The site on this VapC family toxin, from a type II toxin-antitoxin system of Synechococcus elongatus, posed a mixed chemical problem: helical leucines lay among acidic and basic side chains and exposed backbone, so a nanobody had to cover nonpolar surface while satisfying the polar groups around it. All structures were modelled, and the effect of each swap was inferred from computation rather than measured.

Target sequence: MIQLLIDTHILVWYLQADHHLDAKTAELLEDTRYDLNVSIVSIWEMAIKSGLGKLSLTIEFKDLKDLLGRLSIAVLPVEFEDIHEYLNLPFFNDHRDPFDRMLIAQSMRRSLRIVSNDSSFDLYNVDRIWI

Starting nanobody: QVQLAETGGGLVQPGGARTLSCAASESVSSLLVTGWYRQAPGKPRELVAEITRNGRLRYGDSLKGRFTISRDNAANTVNLQMNNLAPEDTALYYCNALARRRGRIIDYWGQGTQVTVSS

Backbone model:
């Protein structure tokens, strides 16, 4: 079973049927050959953006945990070993979003393929999917 | 608005089997999640089984192996096969669907069908 890690805005687009998520990516996320995962840090990022008024969710945040369970999307905790991988990530001269760095670390340590439209992930040894 | 109609309830002897069927007013393949819940008198409604649009399954605790959910896209139904029924399985069984409507995710419920397992 191939394991996918869904980045934050892809998750939001999927949950809200946003037109930014093209049909082929939506079909990928619904393919039963894949197990779907989201990081707890993406949930935290959603909370931060929603509290700042930078993200408009159509779902009540209090209902999100149950919804993810019903859609069979696992929420991955941050483990000490993820943090260790994060520490070892090379720095490039740009500032790097700590949420993105944790997704990269979790992807590398747990052998997950990342679903993201952010090509900057290609600087790392991750298997990025964007169709 | 999704309309759900349950059939298949009734009286069953202990150890017996029964299949519940839920007909939906729109294509079950367009619903995010479909499934069955149950509620015994004086108890909260609880998950029995559900199936996502892409076929992923979730069962209530201790029900896996005795109860099997399936979806029939041609008949446009979601079915619950219940085996080895016990008096503890006596409840009102509800069909449920989770659907997206105008950017909102909304639960829809049937009226329920009673399953009674005689002691």
């Amino acid at each position: 079973m191939i394991q996918l890690l869904i980045d934050t805005h892809i998750l939001v687009w999927y949950l809200q049927a946003d037109h930014h998520l093209d049909a082929k990516t939506a079909e990928l996320l619904e393919d039963t050959r894949y197990d779907l995962n989201v990081s707890i840090v993406s949930i935290w990022e959603m909370a931060i953006k929603s509290g700042l008024g930078k993200l408009s969710l159509t779902i009540e945040f209090k209902d999100l945990k149950d919804l993810l369970g019903r859609l069979s999307i696992a929420v991955l905790p941050v483990e000490f070993e993820d943090i260790h991988e994060y520490l070892n990530l090379p720095f490039f001269n740009d500032h790097r979003d700590p949420f993105d760095r944790m997704l990269i670390a979790q992807s590398m340590r747990r052998s997950l393929r990342i679903v993201s439209n952010d090509s900057s992930f290609d600087l790392y040894n991750v298997d990025r999917i964007w169709i | 608005q999704v309309q759900l109609a349950e059939t298949g309830g009734g009286l069953v002897q202990p150890g017996g089997a029964r299949t519940l069927s839920c007909a939906a007013s729109e294509s079950v393949s367009s619903l995010l999640v479909t499934g069955w819940y149950r509620q015994a008198p004086g108890k909260p409604r609880e998950l029995v089984a559900e199936i996502t649009r892409n076929g992923r399954l979730r069962y209530g605790d201790s029900l896996k192996g005795r109860f099997t959910i399936s979806r029939d896209n041609a008949a446009n139904t979601v079915n619950l096969q219940m085996n080895n029924l016990a008096p503890e399985d006596t409840a009102l069984y509800y069909c449920n669907a989770l659907a997206r409507r105008r950017g909102r995710i909304i639960d829809y419920w049937g009226q329920g069908t009673q399953v009674t397992v005689s002691s």

Numbering ran sequentially along each chain, not by an antibody scheme. Every swap was in the binder, and each variant was compared with the template, the best design up to that point.

The CDR2 swap N54G was predicted to strengthen binding greatly. Asn54 had rested against target Glu30 and Thr32 and hydrogen-bonded to the Glu30 backbone, whereas glycine only grazed them. However, binder Arg56 gained a hydrogen bond to the target's Leu29 backbone, and binder Arg58 reached target Gly69. Removing the side chain may have let the loop settle more favorably. This variant became the template.

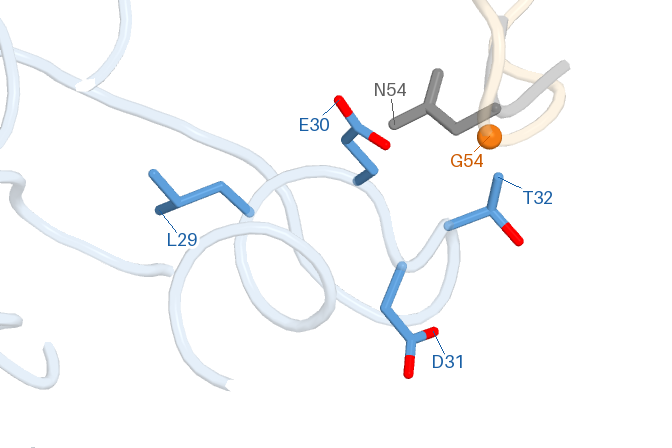
N54G beside target Leu29, Glu30, Asp31 and Thr32, with the old side chain in gray, the new in orange and target residues in blue. These views use one predicted model apiece and draw its polar contacts as dashes; the text goes by what most predictions agree on, which may be fewer bonds.

The R102P variant's affinity was estimated to be lower than the template's. Neither residue at this CDR3 position made steady contact, but neighboring Gly103 lost its backbone hydrogen bond to target Thr58. Proline probably acted indirectly, by constraining the loop.

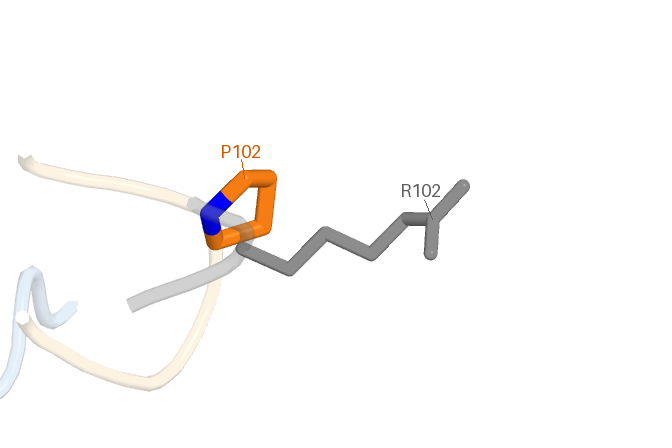
R102P, with the old binder superposed on the new pose and no target residue near enough to draw.

With V33I in CDR1, predicted binding stayed about the same. Isoleucine pressed against target Arg70 and Leu71, which valine had only brushed, but binder Thr52, Arg56 and Arg58 each gave up contact. Gains and losses apparently balanced, and the template was retained.

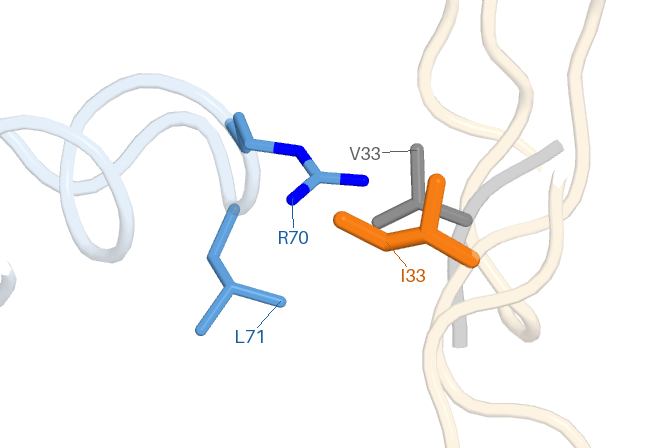
V33I beside target Arg70 and Leu71.

G54S/R102P made the nanobody a looser partner in the model. Ser54 leaned on target Thr32, while binder Arg56 lost its hold on the target's Leu29 backbone and Leu36. Because R102P had also been unfavorable alone, the serine's share was unclear.

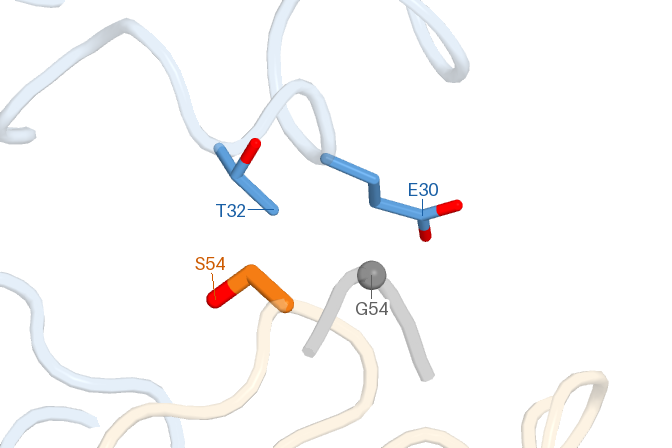
G54S beside target Glu30 and Thr32.

R56S was expected to weaken binding greatly. In CDR2, Arg56 had hydrogen-bonded to the backbone of target Leu29, Asp31 and Tyr34 and lain against Thr32, Leu36 and Ser72. Serine kept only a faint touch on target Ser72, and the salt bridge from binder Arg53 to target Glu30 also disappeared. Serine presumably lacked the reach and the multiple donors with which arginine engages backbone carbonyls.

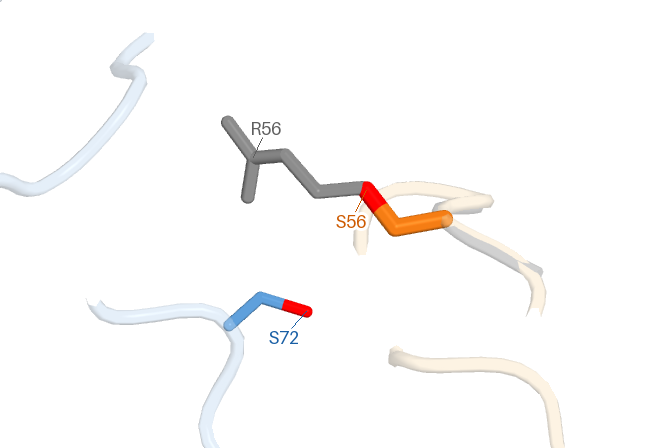
R56S near target Ser72, with the old binder superposed on the new pose.

The CDR1 and CDR3 swaps V33F/G103A sharply weakened predicted binding. The complex could not be modelled with confidence, so contacts offered no explanation. Crowding near target Arg70 and Leu71, or where Gly103 met target Thr58, was plausible, but neither swap was isolated.

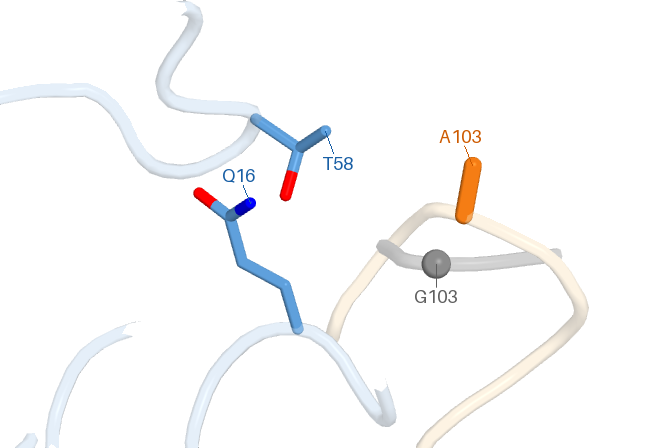
G103A near target Gln16 and Thr58, with the variant superposed on the earlier design's pose.

For N96D/G103M, both in CDR3, estimated affinity fell below the template's. Asp96 turned a hydrogen bond with target Arg70 into a salt bridge, and Met103 met target Gln16 while keeping the backbone bond to Thr58. These apparent gains did not explain the decline, which could not be assigned to either swap.

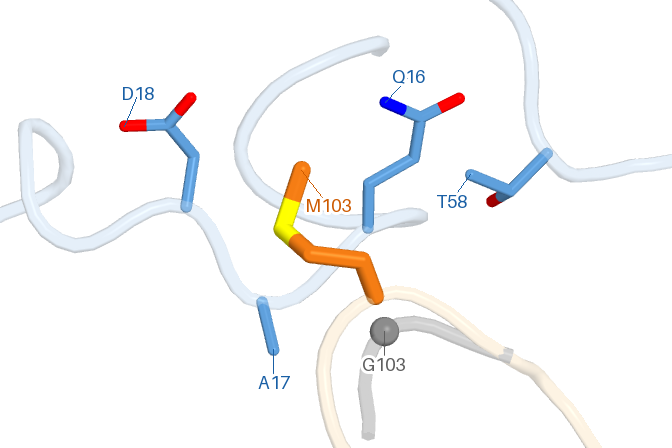
G103M beside target Gln16, Ala17, Asp18 and Thr58.

With L32Q/L98P, computed binding dropped steeply, and no reliable pose emerged. Leu32 in CDR1 had lightly touched target Glu30 and Leu71, and Leu98 in CDR3 had rested on target Arg70. Lost nonpolar surface or a backbone distorted by proline could have been responsible.

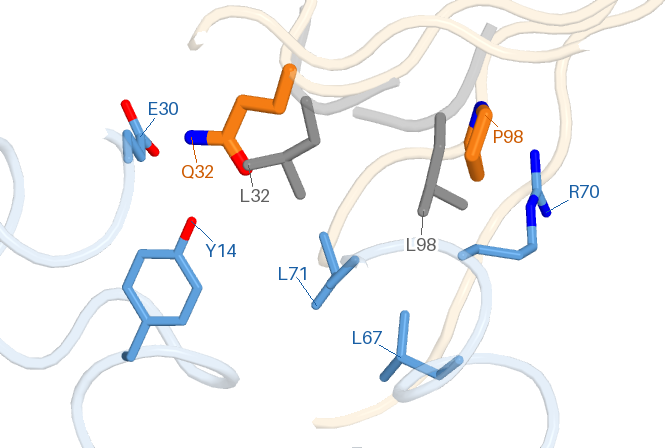
L32Q/L98P near target Tyr14, Glu30, Leu67, Arg70 and Leu71, with the variant superposed on the earlier design's pose.

G103L yielded a looser predicted partner. The backbone hydrogen bond to target Thr58 gave way to a glancing contact. Every replacement of Gly103 had come in an unfavorable variant, suggesting that this turn suited glycine, although only leucine was tested alone.

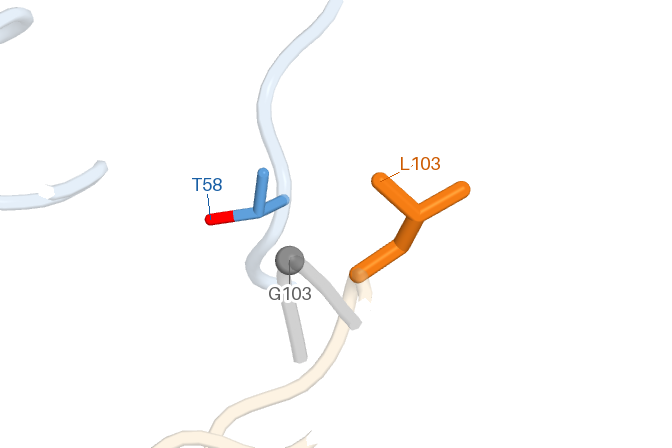
G103L near target Thr58, with the old binder superposed on the new pose.

T52G was expected to weaken binding substantially. Thr52 in CDR2 had sat against target Leu71; glycine made no steady contact, and the pose shifted. Binder Arg53 exchanged its salt bridge with target Glu30 for bonds to the target's Asp31 and Tyr34 backbone. The threonine may have helped hold CDR2 in register.

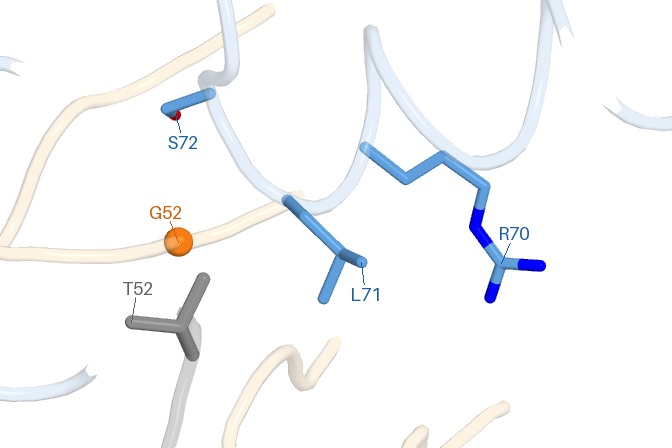
T52G near target Arg70, Leu71 and Ser72.

The CDR2 swap G55D also weakened predicted binding greatly. Glycine had skimmed target Thr32, but aspartate found no steady partner. Binder Arg56 formed a salt bridge with target Asp35 and lost its backbone bonds to target Leu29 and Asp31. A changed loop shape, or repulsion from this acidic stretch of the target, may have been the cause.

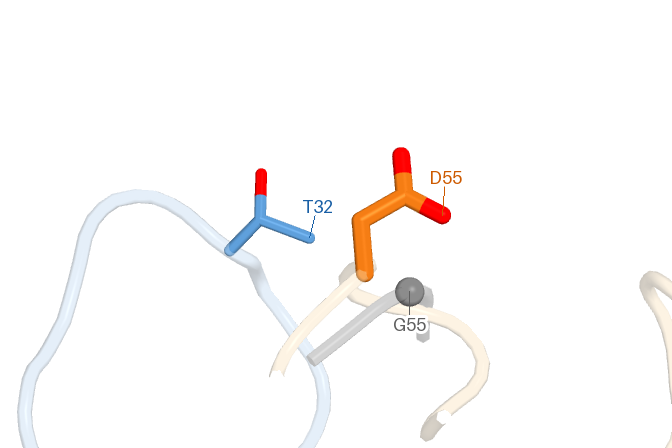
G55D near target Thr32.

The affinity of V33I/I105V was estimated to exceed the template's. Ile33 again met target Arg70 and Leu71, while the smaller Val105 in CDR3 kept contact with target Leu67 but gave up Leu15. Since V33I alone had been neutral, the gain probably came from I105V or from the pairing, perhaps through a better fit against the helical leucines. Both swaps were carried forward.

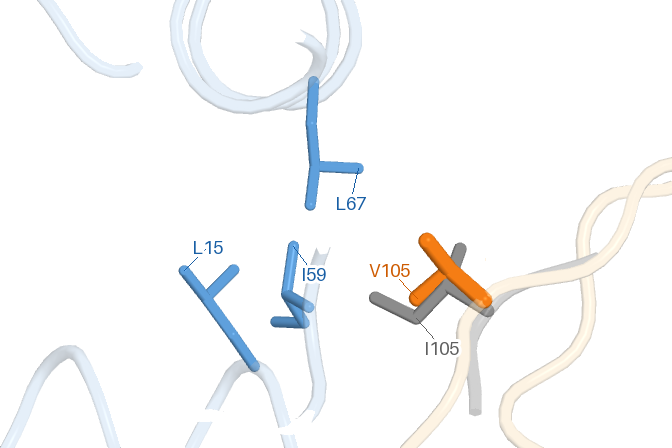
I105V beside target Leu15, Ile59 and Leu67.

With R53H in CDR2, modelled binding went down. Histidine still lay against target Glu30, but a hydrogen bond replaced the salt bridge. A mostly neutral imidazole was probably a poorer match for the carboxylate.

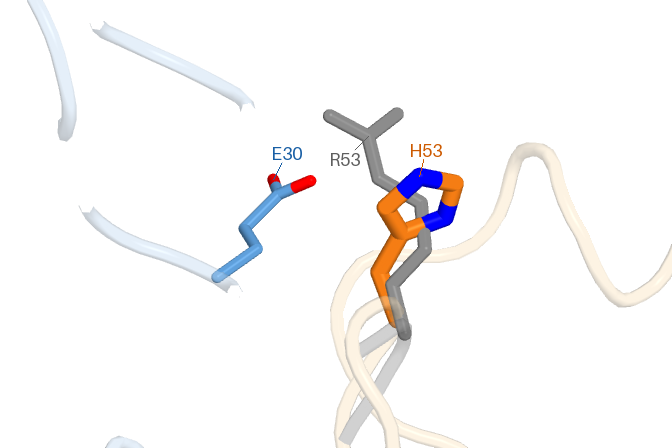
R53H beside target Glu30.

L32V/R104D produced a far looser partner in the prediction. Leu32 had rested on target Tyr14 and Leu71, whereas valine scarcely reached Leu71. Asp104 in CDR3 only brushed target Gln16 and Thr58, and binder Val105 lost target Leu67. Reduced nonpolar contact was a likely factor, but the charge reversal could not be excluded.

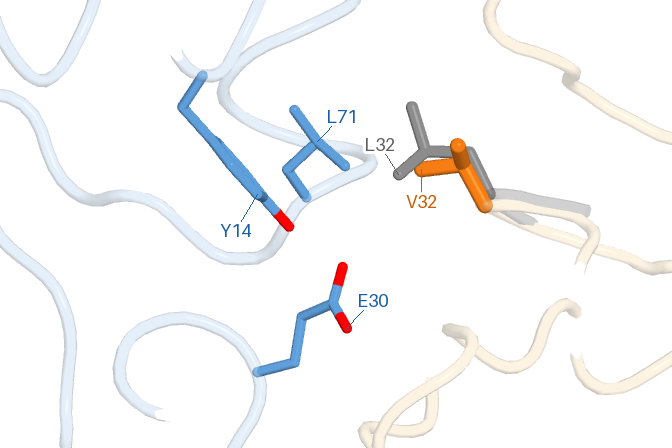
L32V near target Tyr14, Glu30 and Leu71.

R58S/D107S was expected to weaken binding. Ser58 in CDR2 removed a positive charge close to target Arg70, but also the contact with it, and Ser107 in CDR3 could not replace the aspartate's salt bridge to that arginine. Any relief of repulsion was apparently outweighed.

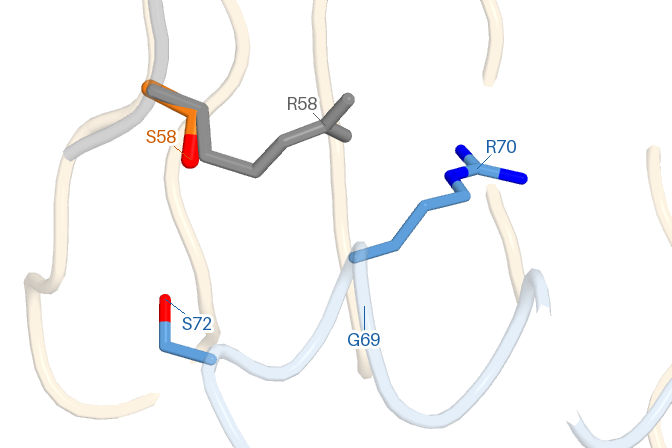
R58S near target Gly69, Arg70 and Ser72.

The CDR2 pair T52V/R56H greatly weakened predicted binding. Val52 pressed more closely on target Leu71, but His56 bonded to the backbone of target Glu30 and Asp31 and no longer reached Leu29, Tyr34 or Leu36. Salt bridges from binder Glu50 to target Arg70 and from binder Arg53 to target Glu30 were lost. The pattern resembled R56S, although a contribution from valine remained possible.

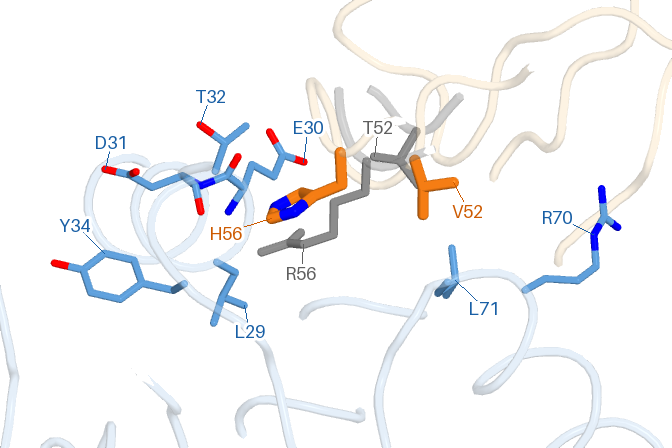
T52V/R56H near target Leu29, Glu30, Asp31, Thr32, Tyr34, Arg70 and Leu71.

The R100Q variant's affinity was estimated to be higher than the template's. Glutamine in CDR3 kept the arginine's contact with target Ala17 and its hydrogen bond to the Tyr14 backbone, and added one to the Leu15 backbone. The shorter, neutral amide may have fitted this helix end better, and the swap was kept.

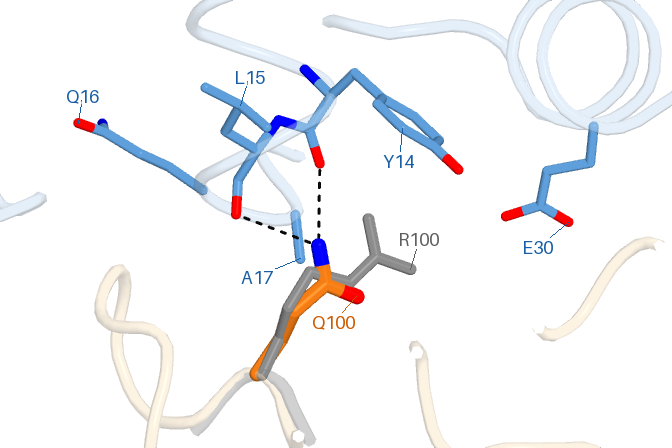
R100Q beside target Tyr14, Leu15, Gln16, Ala17 and Glu30.

The best design overall carried V33I/N54G/R100Q/I105V. Its interface was modelled with confidence, and its predicted binding was far stronger than that of the starting nanobody.

Final sequence: QVQLAETGGGLVQPGGARTLSCAASESVSSLLITGWYRQAPGKPRELVAEITRGGRLRYGDSLKGRFTISRDNAANTVNLQMNNLAPEDTALYYCNALAQRRGRVIDYWGQGTQVTVSS

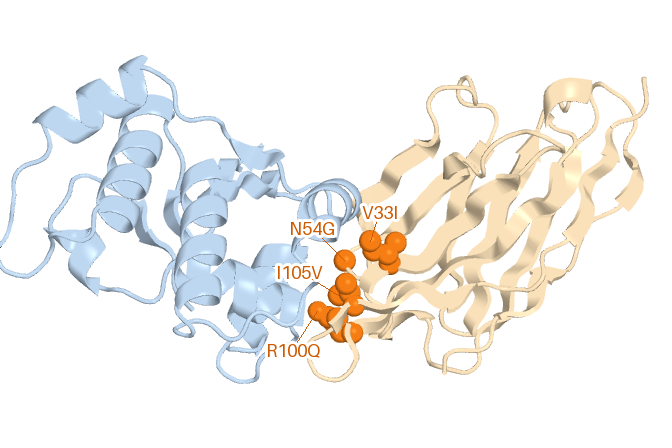
The final complex, with the target in pale blue, the binder in pale orange and side chains that differ from the start as orange spheres.

The predictions favored a binder that surrounded target Arg70 with acidic and polar partners, here Glu50, Asp107 and Asn96, although none was tested alone and a variant adding another acid did not help. The target's Leu67, Leu71 and Ile59 were covered by moderately sized aliphatic side chains at binder positions 32, 33 and 105, with Thr52 alongside. In CDR2, the models preferred Arg53 opposite target Glu30, a long hydrogen-bond donor at 56 for the target backbone from Leu29 to Tyr34, and glycines at 54 and 55. In CDR3, they preferred a neutral amide at 100 for the backbone of target Tyr14 and Leu15, and glycine at 103 beside target Thr58. They disfavored shortening Arg53 or Arg56, removing the side chain at 52, and placing an acid at 55, proline at 102 or bulk at 103.